A histidine sits on a loop just ahead of an arginine-bearing helix in our target, a TusA-related sulfurtransferase from Bacillales, and both chains of an antibody Fv gather around it. All structures and outcomes here are computational predictions, not experimental measurements.

The target sequence: MQGARKEGNKAIIDVRERILNGEHPRNEIFDYVKEAPVGTIFEIHLPRRGQPIITGLESFGMNVIVDDMGPGHFRLTSVKLAEINASQTAESSNTKC

The starting antibody: VH: QVQLVQSGAEVKKPGASVKVSCKASGYTFTVSENHWVRQAPGQGLEWMGYIDTDDDYAEYNQKFKDRVTMTRDTSTSTVYMELSSLRSEDTAVYYCARVDYNEDLRAYWGQGTLVTVSS VL: DVVMTQSPLSLPVTLGQPASISCRSSQSLLSSNGNSYLHWFQQRPGQSPRRLIYKASNRDSGVPDRFSGSGSGTDFTLKISRVEAEDVGVYYCSQEYKLPYTFGGGTKVEIK

Backbone model:
Amino acid sequence: MQGARKEGNKAIIDVRERILNGEHPRNEIFDYVKEAPVGTIFEIHLPRRGQPIITGLESFGMNVIVDDMGPGHFRLTSVKLAEINASQTAESSNTKC
Amino acid sequence: QVQLVQSGAEVKKPGASVKVSCKASGYTFTVSENHWVRQAPGQGLEWMGYIDTDDDYAEYNQKFKDRVTMTRDTSTSTVYMELSSLRSEDTAVYYCARVDYNEDLRAYWGQGTLVTVSS
Amino acid sequence: DVVMTQSPLSLPVTLGQPASISCRSSQSLLSSNGNSYLHWFQQRPGQSPRRLIYKASNRDSGVPDRFSGSGSGTDFTLKISRVEAEDVGVYYCSQEYKLPYTFGGGTKVEIK
């Protein structure tokens, strides 16, 4: 993914310039997270709070820490604790309504 | 399940404005992207922009940037699209759509709102 | 803007026969993650659009398996293996890689 780099088990995803240049990499971020190994730490840098991204990660069962880093800069931090496949995992909660 | 119900058809004169509403039901309304797409009679689909319902951020197709405004009212779970300085070529069905972030769920579309611009 | 070009514009098909619709984008829709952000929509007469295929080849939930998508980058195909009466409508490709999002001009599928 353009704007992503790895430091050990940490994936740093900085899309601020891409978004300011008119790209909308939301689905690309979600695909990257879904494809990453379990145990990956994500650090996502956005030019605004990006609530749709937070909501999407939470829908994957992840907790998201949001840091306001100043004007034009938000940082999301999250950890992939399990495979993301709500419809197919044998060990997932079967009680999704 | 999210359901999107739009306001009724409108007839406008050139130069007027129209404001179309899209009411959503579902517990995640305030945290989703709401998109607007229009379709002129017998024509294809045209993306107009979106609004984040949590923080009022909106992104518009440059074609409409000076004429379109998207707003939200979280107390009624409703988003609005207002198009000003109407012309006959703005005659179209206007759809609201919510993008689903989970690949196991589908995008939700409103029923469409016909806006007719005629002298 | 990314221009999406569909062919054919009109597709009369005999019931039970296959149909194939082409879509070409003016710019690559392929991410370095291997996904192409190209989607297919169906619009039945008098109805709102419905997404059938996302990311070139993935069927949405509830979409019959007679619908399949293929392609990558700039060239994409939607196939219906056996056309049924309920498949009548207009089919659109769409890209969601670069703003503004754009649609193809549509392909009208009819039973002849």
């Amino acid at each position: 993914m353009q704007g992503a780099r790895k430091e050990g088990n940490k994936a740093i995803i900085d899309v601020r310039e891409r978004i300011l240049n008119g790209e909308h990499p939301r689905n690309e971020i979600f695909d990257y997270v879904k494809e990453a190994p379990v145990g990956t730490i994500f650090e996502i840098h956005l030019p605004r709070r990006g609530q749709p991204i937070i909501t999407g990660l939470e829908s994957f069962g992840m907790n998201v820490i949001v840091d306001d880093m100043g004007p034009g800069h938000f940082r999301l931090t999250s950890v992939k604790l399990a495979e993301i496949n709500a419809s197919q995992t044998a060990e997932s909660s079967n009680t999704k309504c | 399940q999210v359901q999107l119900v739009q306001s009724g058809a409108e007839v406008k004169k050139p130069g007027a404005s129209v404001k179309v509403s899209c009411k959503a039901s579902g517990y995640t309304f305030t945290v989703s992207e709401n998109h607007w797409v229009r379709q002129a009679p017998g024509q294809g689909l045209e993306w107009m922009g979106y609004i984040d319902t949590d923080d009022d951020y909106a992104e518009y197709n440059q074609k409409f940037k000076d004429r379109v405004t998207m707003t939200r009212d979280t107390s009624t779970s409703t988003v609005y699209m207002e198009l000003s300085s109407l012309r006959s070529e703005d005659t179209a069905v206007y759809y609201c759509a919510r993008v689903d972030y989970n690949e196991d769920l589908r995008a939700y579309w409103g029923q469409g709102t016909l806006v007719t611009v005629s002298s | 803007d990314v221009v999406m070009t569909q062919s054919p514009l009109s597709l009369p098909v005999t019931l039970g026969q296959p149909a194939s619709i082409s879509c070409r984008s003016s710019q690559s829709l392929l991410s370095s993650n291997g996904n192409s952000y190209l989607h297919w929509f169906q619009q039945r007469p008098g109805q709102s659009p419905r997404r059938l295929i996302y990311k070139a080849s993935n069927r949405d939930s509830g979409v019959p398996d007679r619908f399949s998508g293929s392609g990558s980058g700039t060239d994409f195909t939607l196939k219906i293996s056996r056309v049924e009466a309920e498949d009548v409508g207009v089919y659109y490709c769409s890209q969601e890689y670069k703003l503004p999002y754009t649609f193809g001009g549509g392909t009208k599928v009819e039973i002849k």

Heavy- and light-chain residues carry the prefixes H: and L: and are numbered sequentially along each chain. Residues without a prefix, such as that histidine, H24, belong to the target. Each variant is built on and compared with the parent sequence, the best design so far.

What happens with H:E33D/H:T53S, in CDR-H1 and CDR-H2? The modelled interface deteriorates sharply. H:E33 had a hydrogen bond to H24 and a salt bridge with R26, while H:T53 had no stable contact. The variant cannot be placed on the target with confidence, so its contacts are unknown.

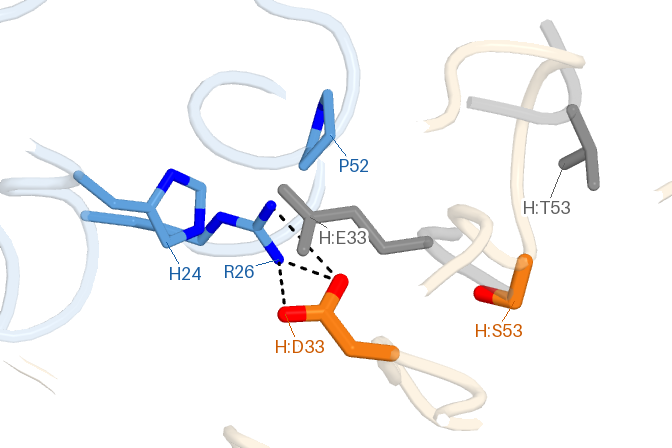
H:E33D/H:T53S near H24, R26 and P52, with old side chains in gray, new ones in orange and target residues in blue. Only one of the repeated predictions is pictured each time, with dashes for its possible hydrogen bonds; the discussion ignores those that don't recur across predictions.

And H:E33D alone? Again the modelled interface deteriorates severely and no reliable pose emerges, so this mutation is enough to do the damage. Aspartate keeps the charge but is one methylene shorter, which suggests that the carboxylate needs glutamate's reach.

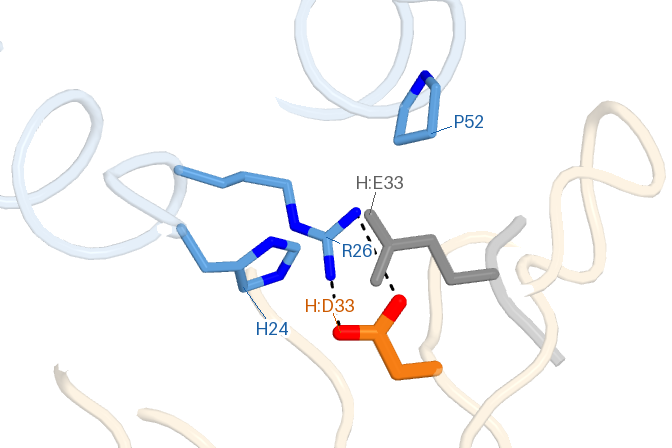
H:E33D beside H24, R26 and P52.

How does H:D52L/H:N102I/L:Y97K fare? It improves the modelled interface and becomes the parent sequence. In CDR-H2, position 52 trades a salt bridge with R48 and contact with P52 for leucine lying against Q51 and T55. In CDR-H3, isoleucine reaches F60 and A86, a nonpolar pairing the asparagine never made. In CDR-L3, L:K97 forms a backbone-to-backbone hydrogen bond with H24, which the tyrosine only grazed. The pose moves and H:E33 loses its hydrogen bond to H24, so no single mutation can take the credit.

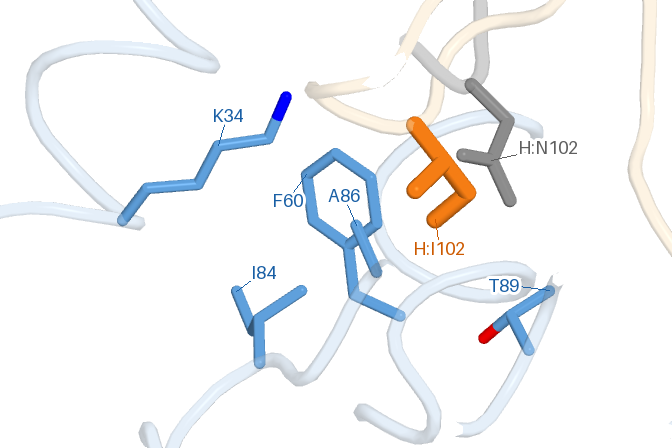
H:N102I with K34, F60, I84, A86 and T89.

What about L:L99Y in CDR-L3? The modelled interface deteriorates. Leucine rested against H24 while its backbone bonded to that of G22. Tyrosine adds a hydrogen bond to H24, but the G22 bond goes, the pose shifts and the salt bridge from L:E96 to R26 is lost. The ring may be too bulky here.

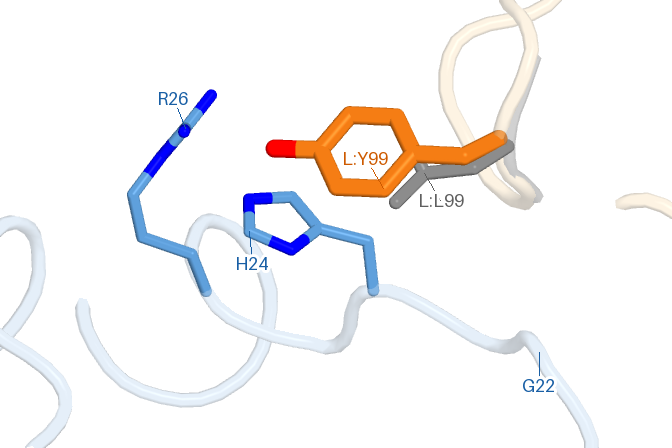
L:L99Y next to G22, H24 and R26.

Where does H:V31P/L:K98R take us? To an improved modelled interface, and both mutations are carried forward. Proline in CDR-H1 only brushes T55 and S59, where valine sat more firmly. Arginine in CDR-L3 keeps lysine's contacts with G22 and E23 and adds a hydrogen bond to the N21 backbone, as suits a guanidinium group rich in donors. That bond may help, though neither mutation is tried alone.

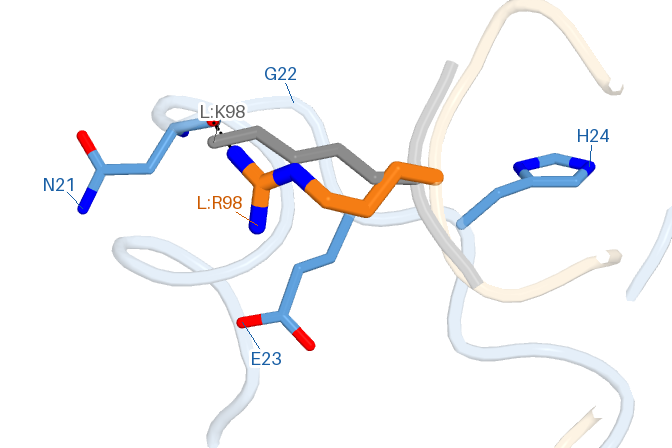
L:K98R with N21, G22, E23 and H24.

What does removing a hydroxyl do in L:Y101F? The modelled interface improves, and the variant is the new parent sequence. This CDR-L3 tyrosine lay against H24 and hydrogen-bonded to R26; phenylalanine lies against both. Aromatic rings pair well with histidine and arginine, and close contact seems to be worth more here than the bond.

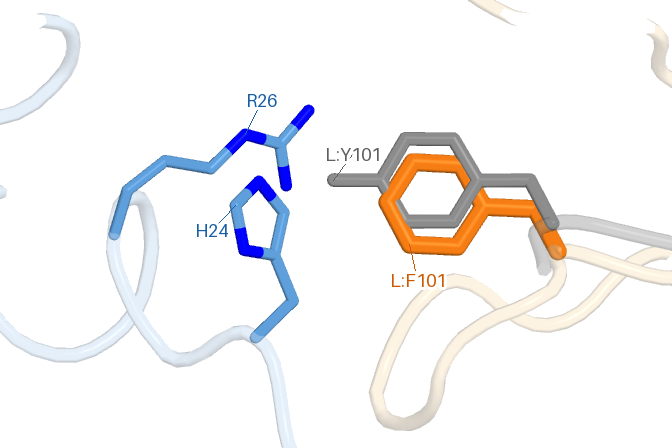
L:Y101F beside H24 and R26.

Does L:N33Q in CDR-L1 make a difference? The modelled interface stays much the same, so the parent sequence stands. Asparagine only skimmed M1, E28 and D31, while the longer glutamine meets M1 and Y32 and hydrogen-bonds to E35. Added contacts need not bring a net gain.

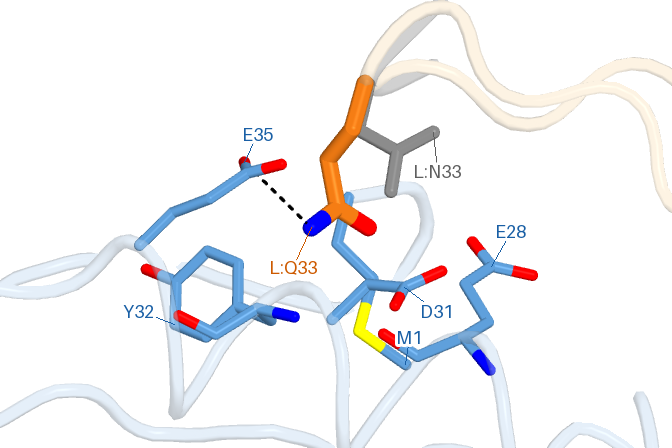
L:N33Q among M1, E28, D31, Y32 and E35.

What comes of H:P31L/H:Y57V/L:N33Y/L:F101W? A steep deterioration of the modelled interface. H:L31 extends from S59 to T55 and E58, H:V57 keeps Q51 but gives up P52, L:Y33 settles against E28 and Y32, and L:W101 still meets H24 and R26. L:K97 gains a salt bridge with E23 but nears the like-charged R18. Three side chains grow, so crowding is possible, but the blame cannot be assigned.

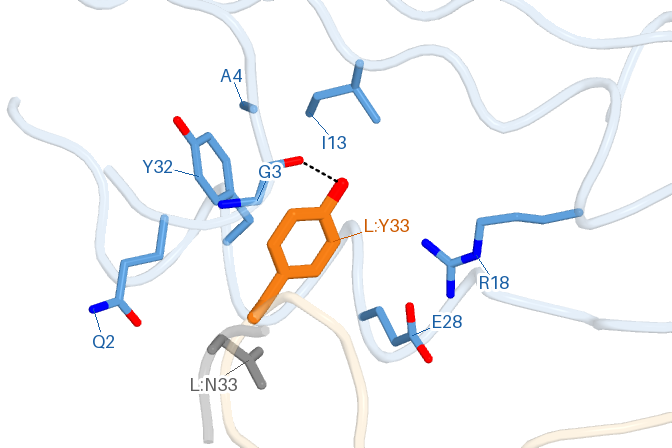
L:N33Y with nearby target residues, including R18, E28 and Y32.

And H:E103N/H:L105R/L:N33Q/L:E96D? Here the modelled interface improves, and all four enter the parent sequence. In CDR-H3, position 103 loses its hydrogen bond to T89 and position 105 its contact with N27. L:Q33 again reaches M1, Y32 and E35. In CDR-L3, L:D96 retains glutamate's salt bridge with R26 and hydrogen bond to N27, and adds a backbone hydrogen bond to R26. Since L:N33Q was neutral alone, the gain probably involves the others, perhaps through this closer hold on R26.

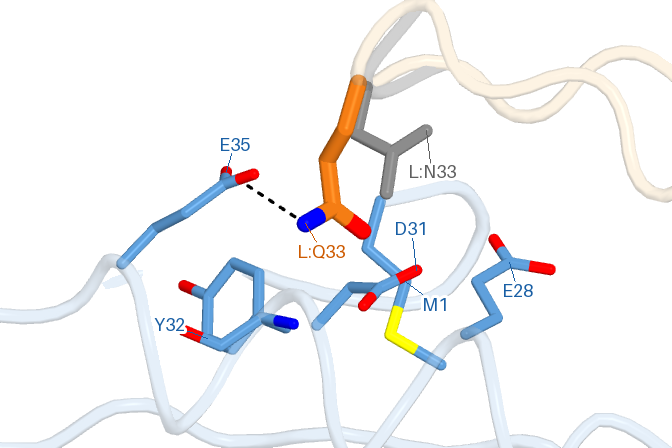
L:N33Q with M1, E28, D31, Y32 and E35.

What is the effect of H:D55T in CDR-H2? The modelled interface is essentially unchanged, and the mutation is not kept. Both residues touch Q51, and as the pose shifts H:D54 gains a hydrogen bond to T55. A charge seems unnecessary at binder position 55 in this parent sequence.

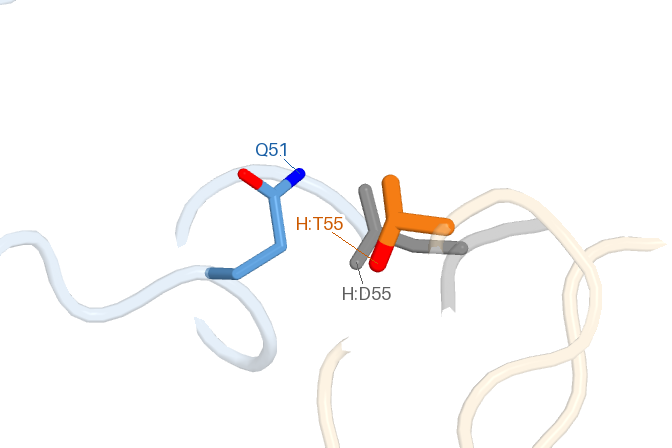
H:D55T beside Q51.

How does L:Q33L compare? The modelled interface holds level, and glutamine stays. Leucine gives up M1 and the hydrogen bond to E35, lying against D31 and Y32 instead. This position evidently accepts polar and nonpolar side chains alike.

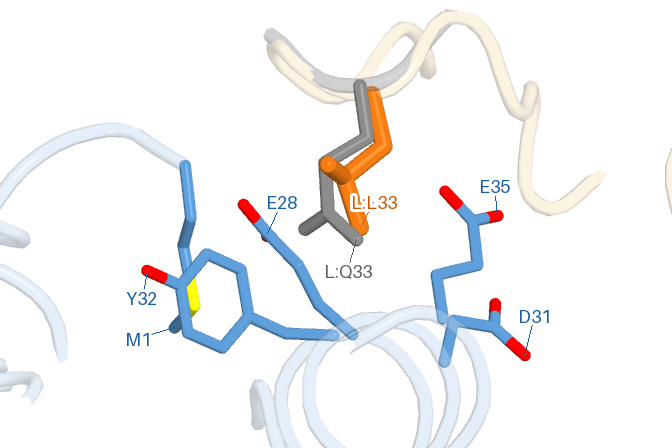
L:Q33L among M1, E28, D31, Y32 and E35.

What follows from H:Y101M/L:K55R? The modelled interface deteriorates. The CDR-H3 tyrosine spanned F30, T55 and G56, whereas methionine keeps only T55. Arginine in CDR-L2 preserves lysine's salt bridge with D31. Losing the broad ring is the likelier cause, although the pair is not separated.

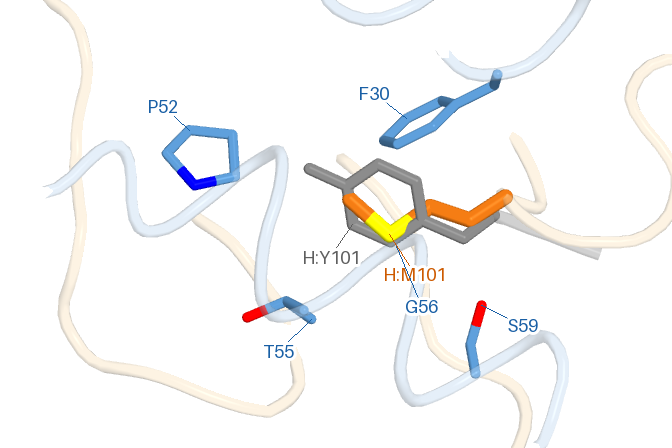
H:Y101M with F30, P52, T55, G56 and S59.

What does a ring do in H:L52F? It makes the modelled interface deteriorate. Phenylalanine adds P52 and T55 to leucine's contact with Q51, but the pose moves. Despite a new salt bridge from H:E59 to R48, H:P31 leaves S59, H:Y57 leaves Q51 and H:I102 leaves F60. The larger side chain appears to win local contacts at its neighbours' expense.

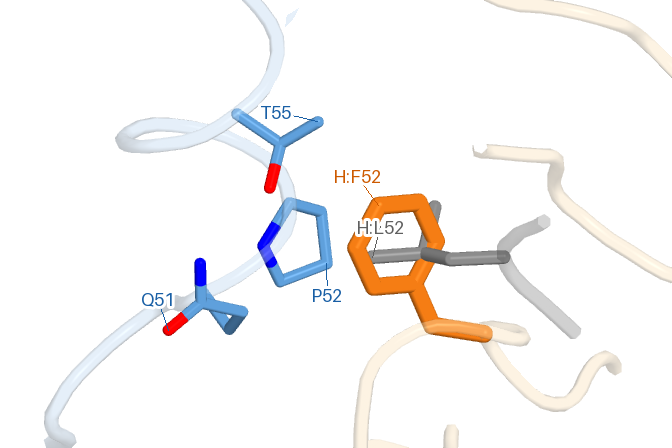
H:L52F against Q51, P52 and T55.

And another hydroxyl removal, L:Y37F in CDR-L1? This time the modelled interface deteriorates. The ring still lies against N27 and E28, but the hydrogen bond to D31 is gone. A carboxylate is a strong acceptor, and leaving it with one donor fewer is the probable cost.

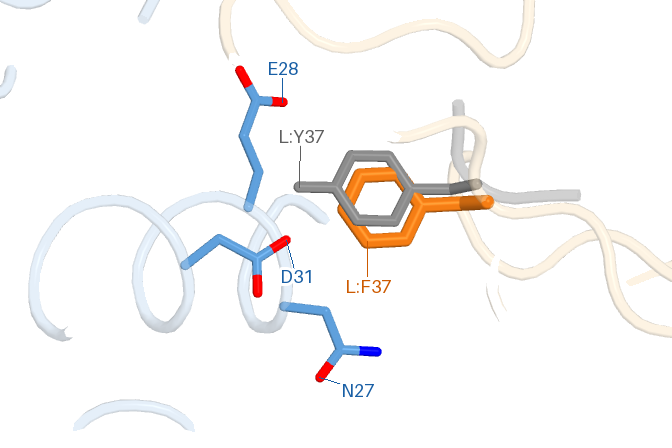
L:Y37F with N27, E28 and D31.

Does H:D104S in CDR-H3 matter? The modelled interface hardly changes, and the parent sequence is retained. Aspartate had no lasting contact and serine only grazes K34, so little seems to be at stake.

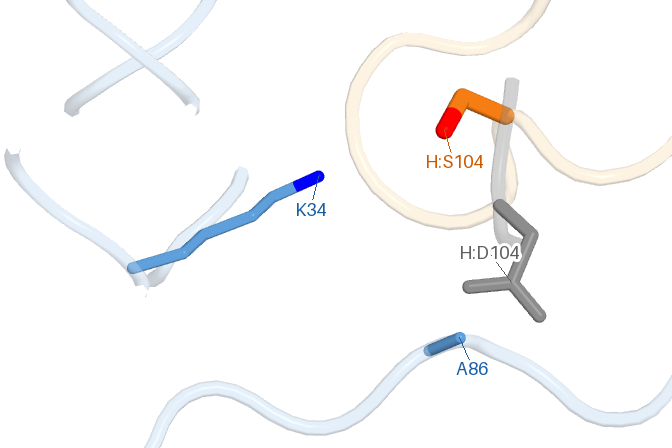
H:D104S near K34 and A86.

What about H:A107S, further along that loop? Neither improvement nor deterioration shows in the modelled interface, so alanine remains. The pose shifts, but neither side chain holds a contact with the target.

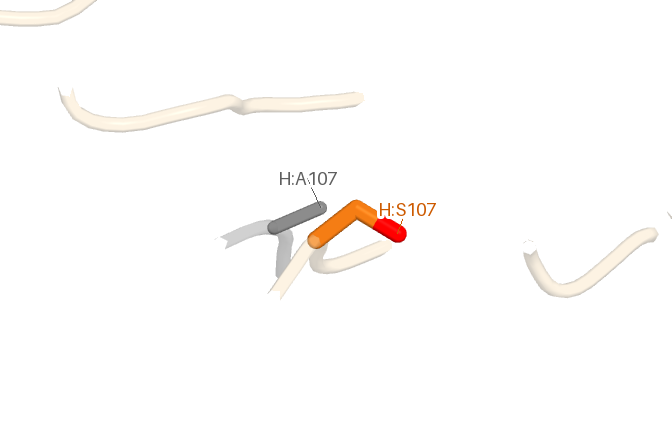
H:A107S, with no target residue close enough to be drawn.

How does H:Y57S/H:I102Y/H:R105S turn out? The modelled interface is about the same, and the variant is set aside. H:S57 keeps Q51 but loses P52, which H:Y50 and H:Y101 now touch. H:Y102 keeps F60 and exchanges Q88 for I84 and T89, while position 105 stays out of contact. Gains and losses may simply cancel.

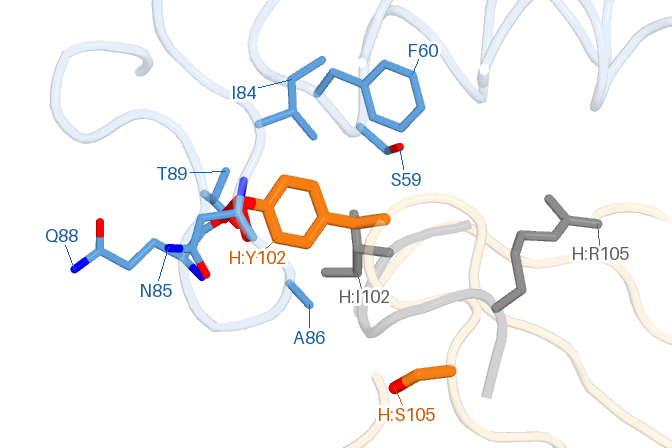
H:I102Y/H:R105S with target residues including F60, I84, Q88 and T89.

What happens with L:L99V? The modelled interface deteriorates drastically. Valine keeps both the backbone bond to G22 and the contact with H24, so the contacts do not explain the result. Since tyrosine also did worse, leucine's particular length and shape may be what fits.

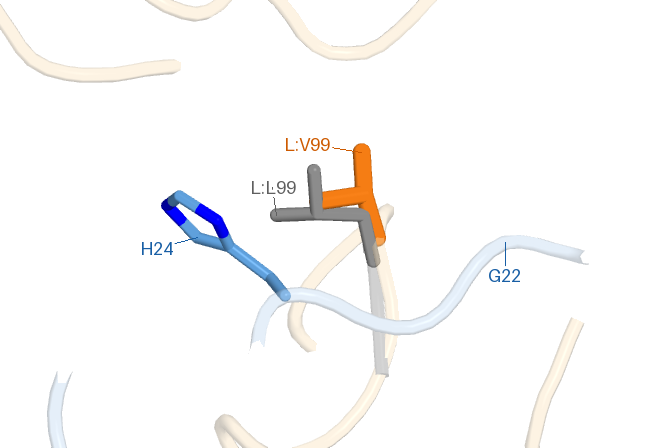
L:L99V beside G22 and H24.

The best design is therefore the one that gained H:E103N/H:L105R/L:N33Q/L:E96D on top of H:D52L/H:N102I/L:Y97K, H:V31P/L:K98R and L:Y101F. Its modelled interface is greatly improved over the start and is predicted with confidence.

Its sequence: VH: QVQLVQSGAEVKKPGASVKVSCKASGYTFTPSENHWVRQAPGQGLEWMGYILTDDDYAEYNQKFKDRVTMTRDTSTSTVYMELSSLRSEDTAVYYCARVDYINDRRAYWGQGTLVTVSS VL: DVVMTQSPLSLPVTLGQPASISCRSSQSLLSSQGNSYLHWFQQRPGQSPRRLIYKASNRDSGVPDRFSGSGSGTDFTLKISRVEAEDVGVYYCSQDKRLPFTFGGGTKVEIK

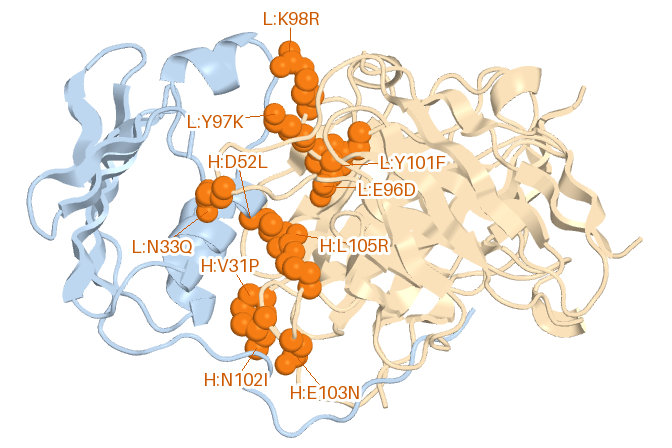
The final complex, with the target in pale blue, the binder in pale orange and side chains that differ from the start as orange spheres.

So what does this target want from a binder? The predictions favor a close fit around N21 to R26: leucine at L:99, phenylalanine at L:101, and backbone hydrogen bonds from CDR-L3 to G22 and H24. R26 pairs with two carboxylates, a full-length glutamate at H:33 and an aspartate at L:96. D31 takes donors, notably the hydroxyl of L:Y37, along with a positive charge at L:55.

Across F30, T55, G56 and F60, the predictions favor a broad ring at H:101 and a large, mostly nonpolar side chain at H:102, with leucine at H:52 beside Q51. These three residues, like L:D96 and L:R98, are supported partly or wholly by combined mutations. There is latitude at L:33, H:55, H:104 and H:107. The changes to avoid are shortening H:E33, swapping L:L99 for valine or tyrosine, putting phenylalanine at H:52, and removing the hydroxyl that meets D31.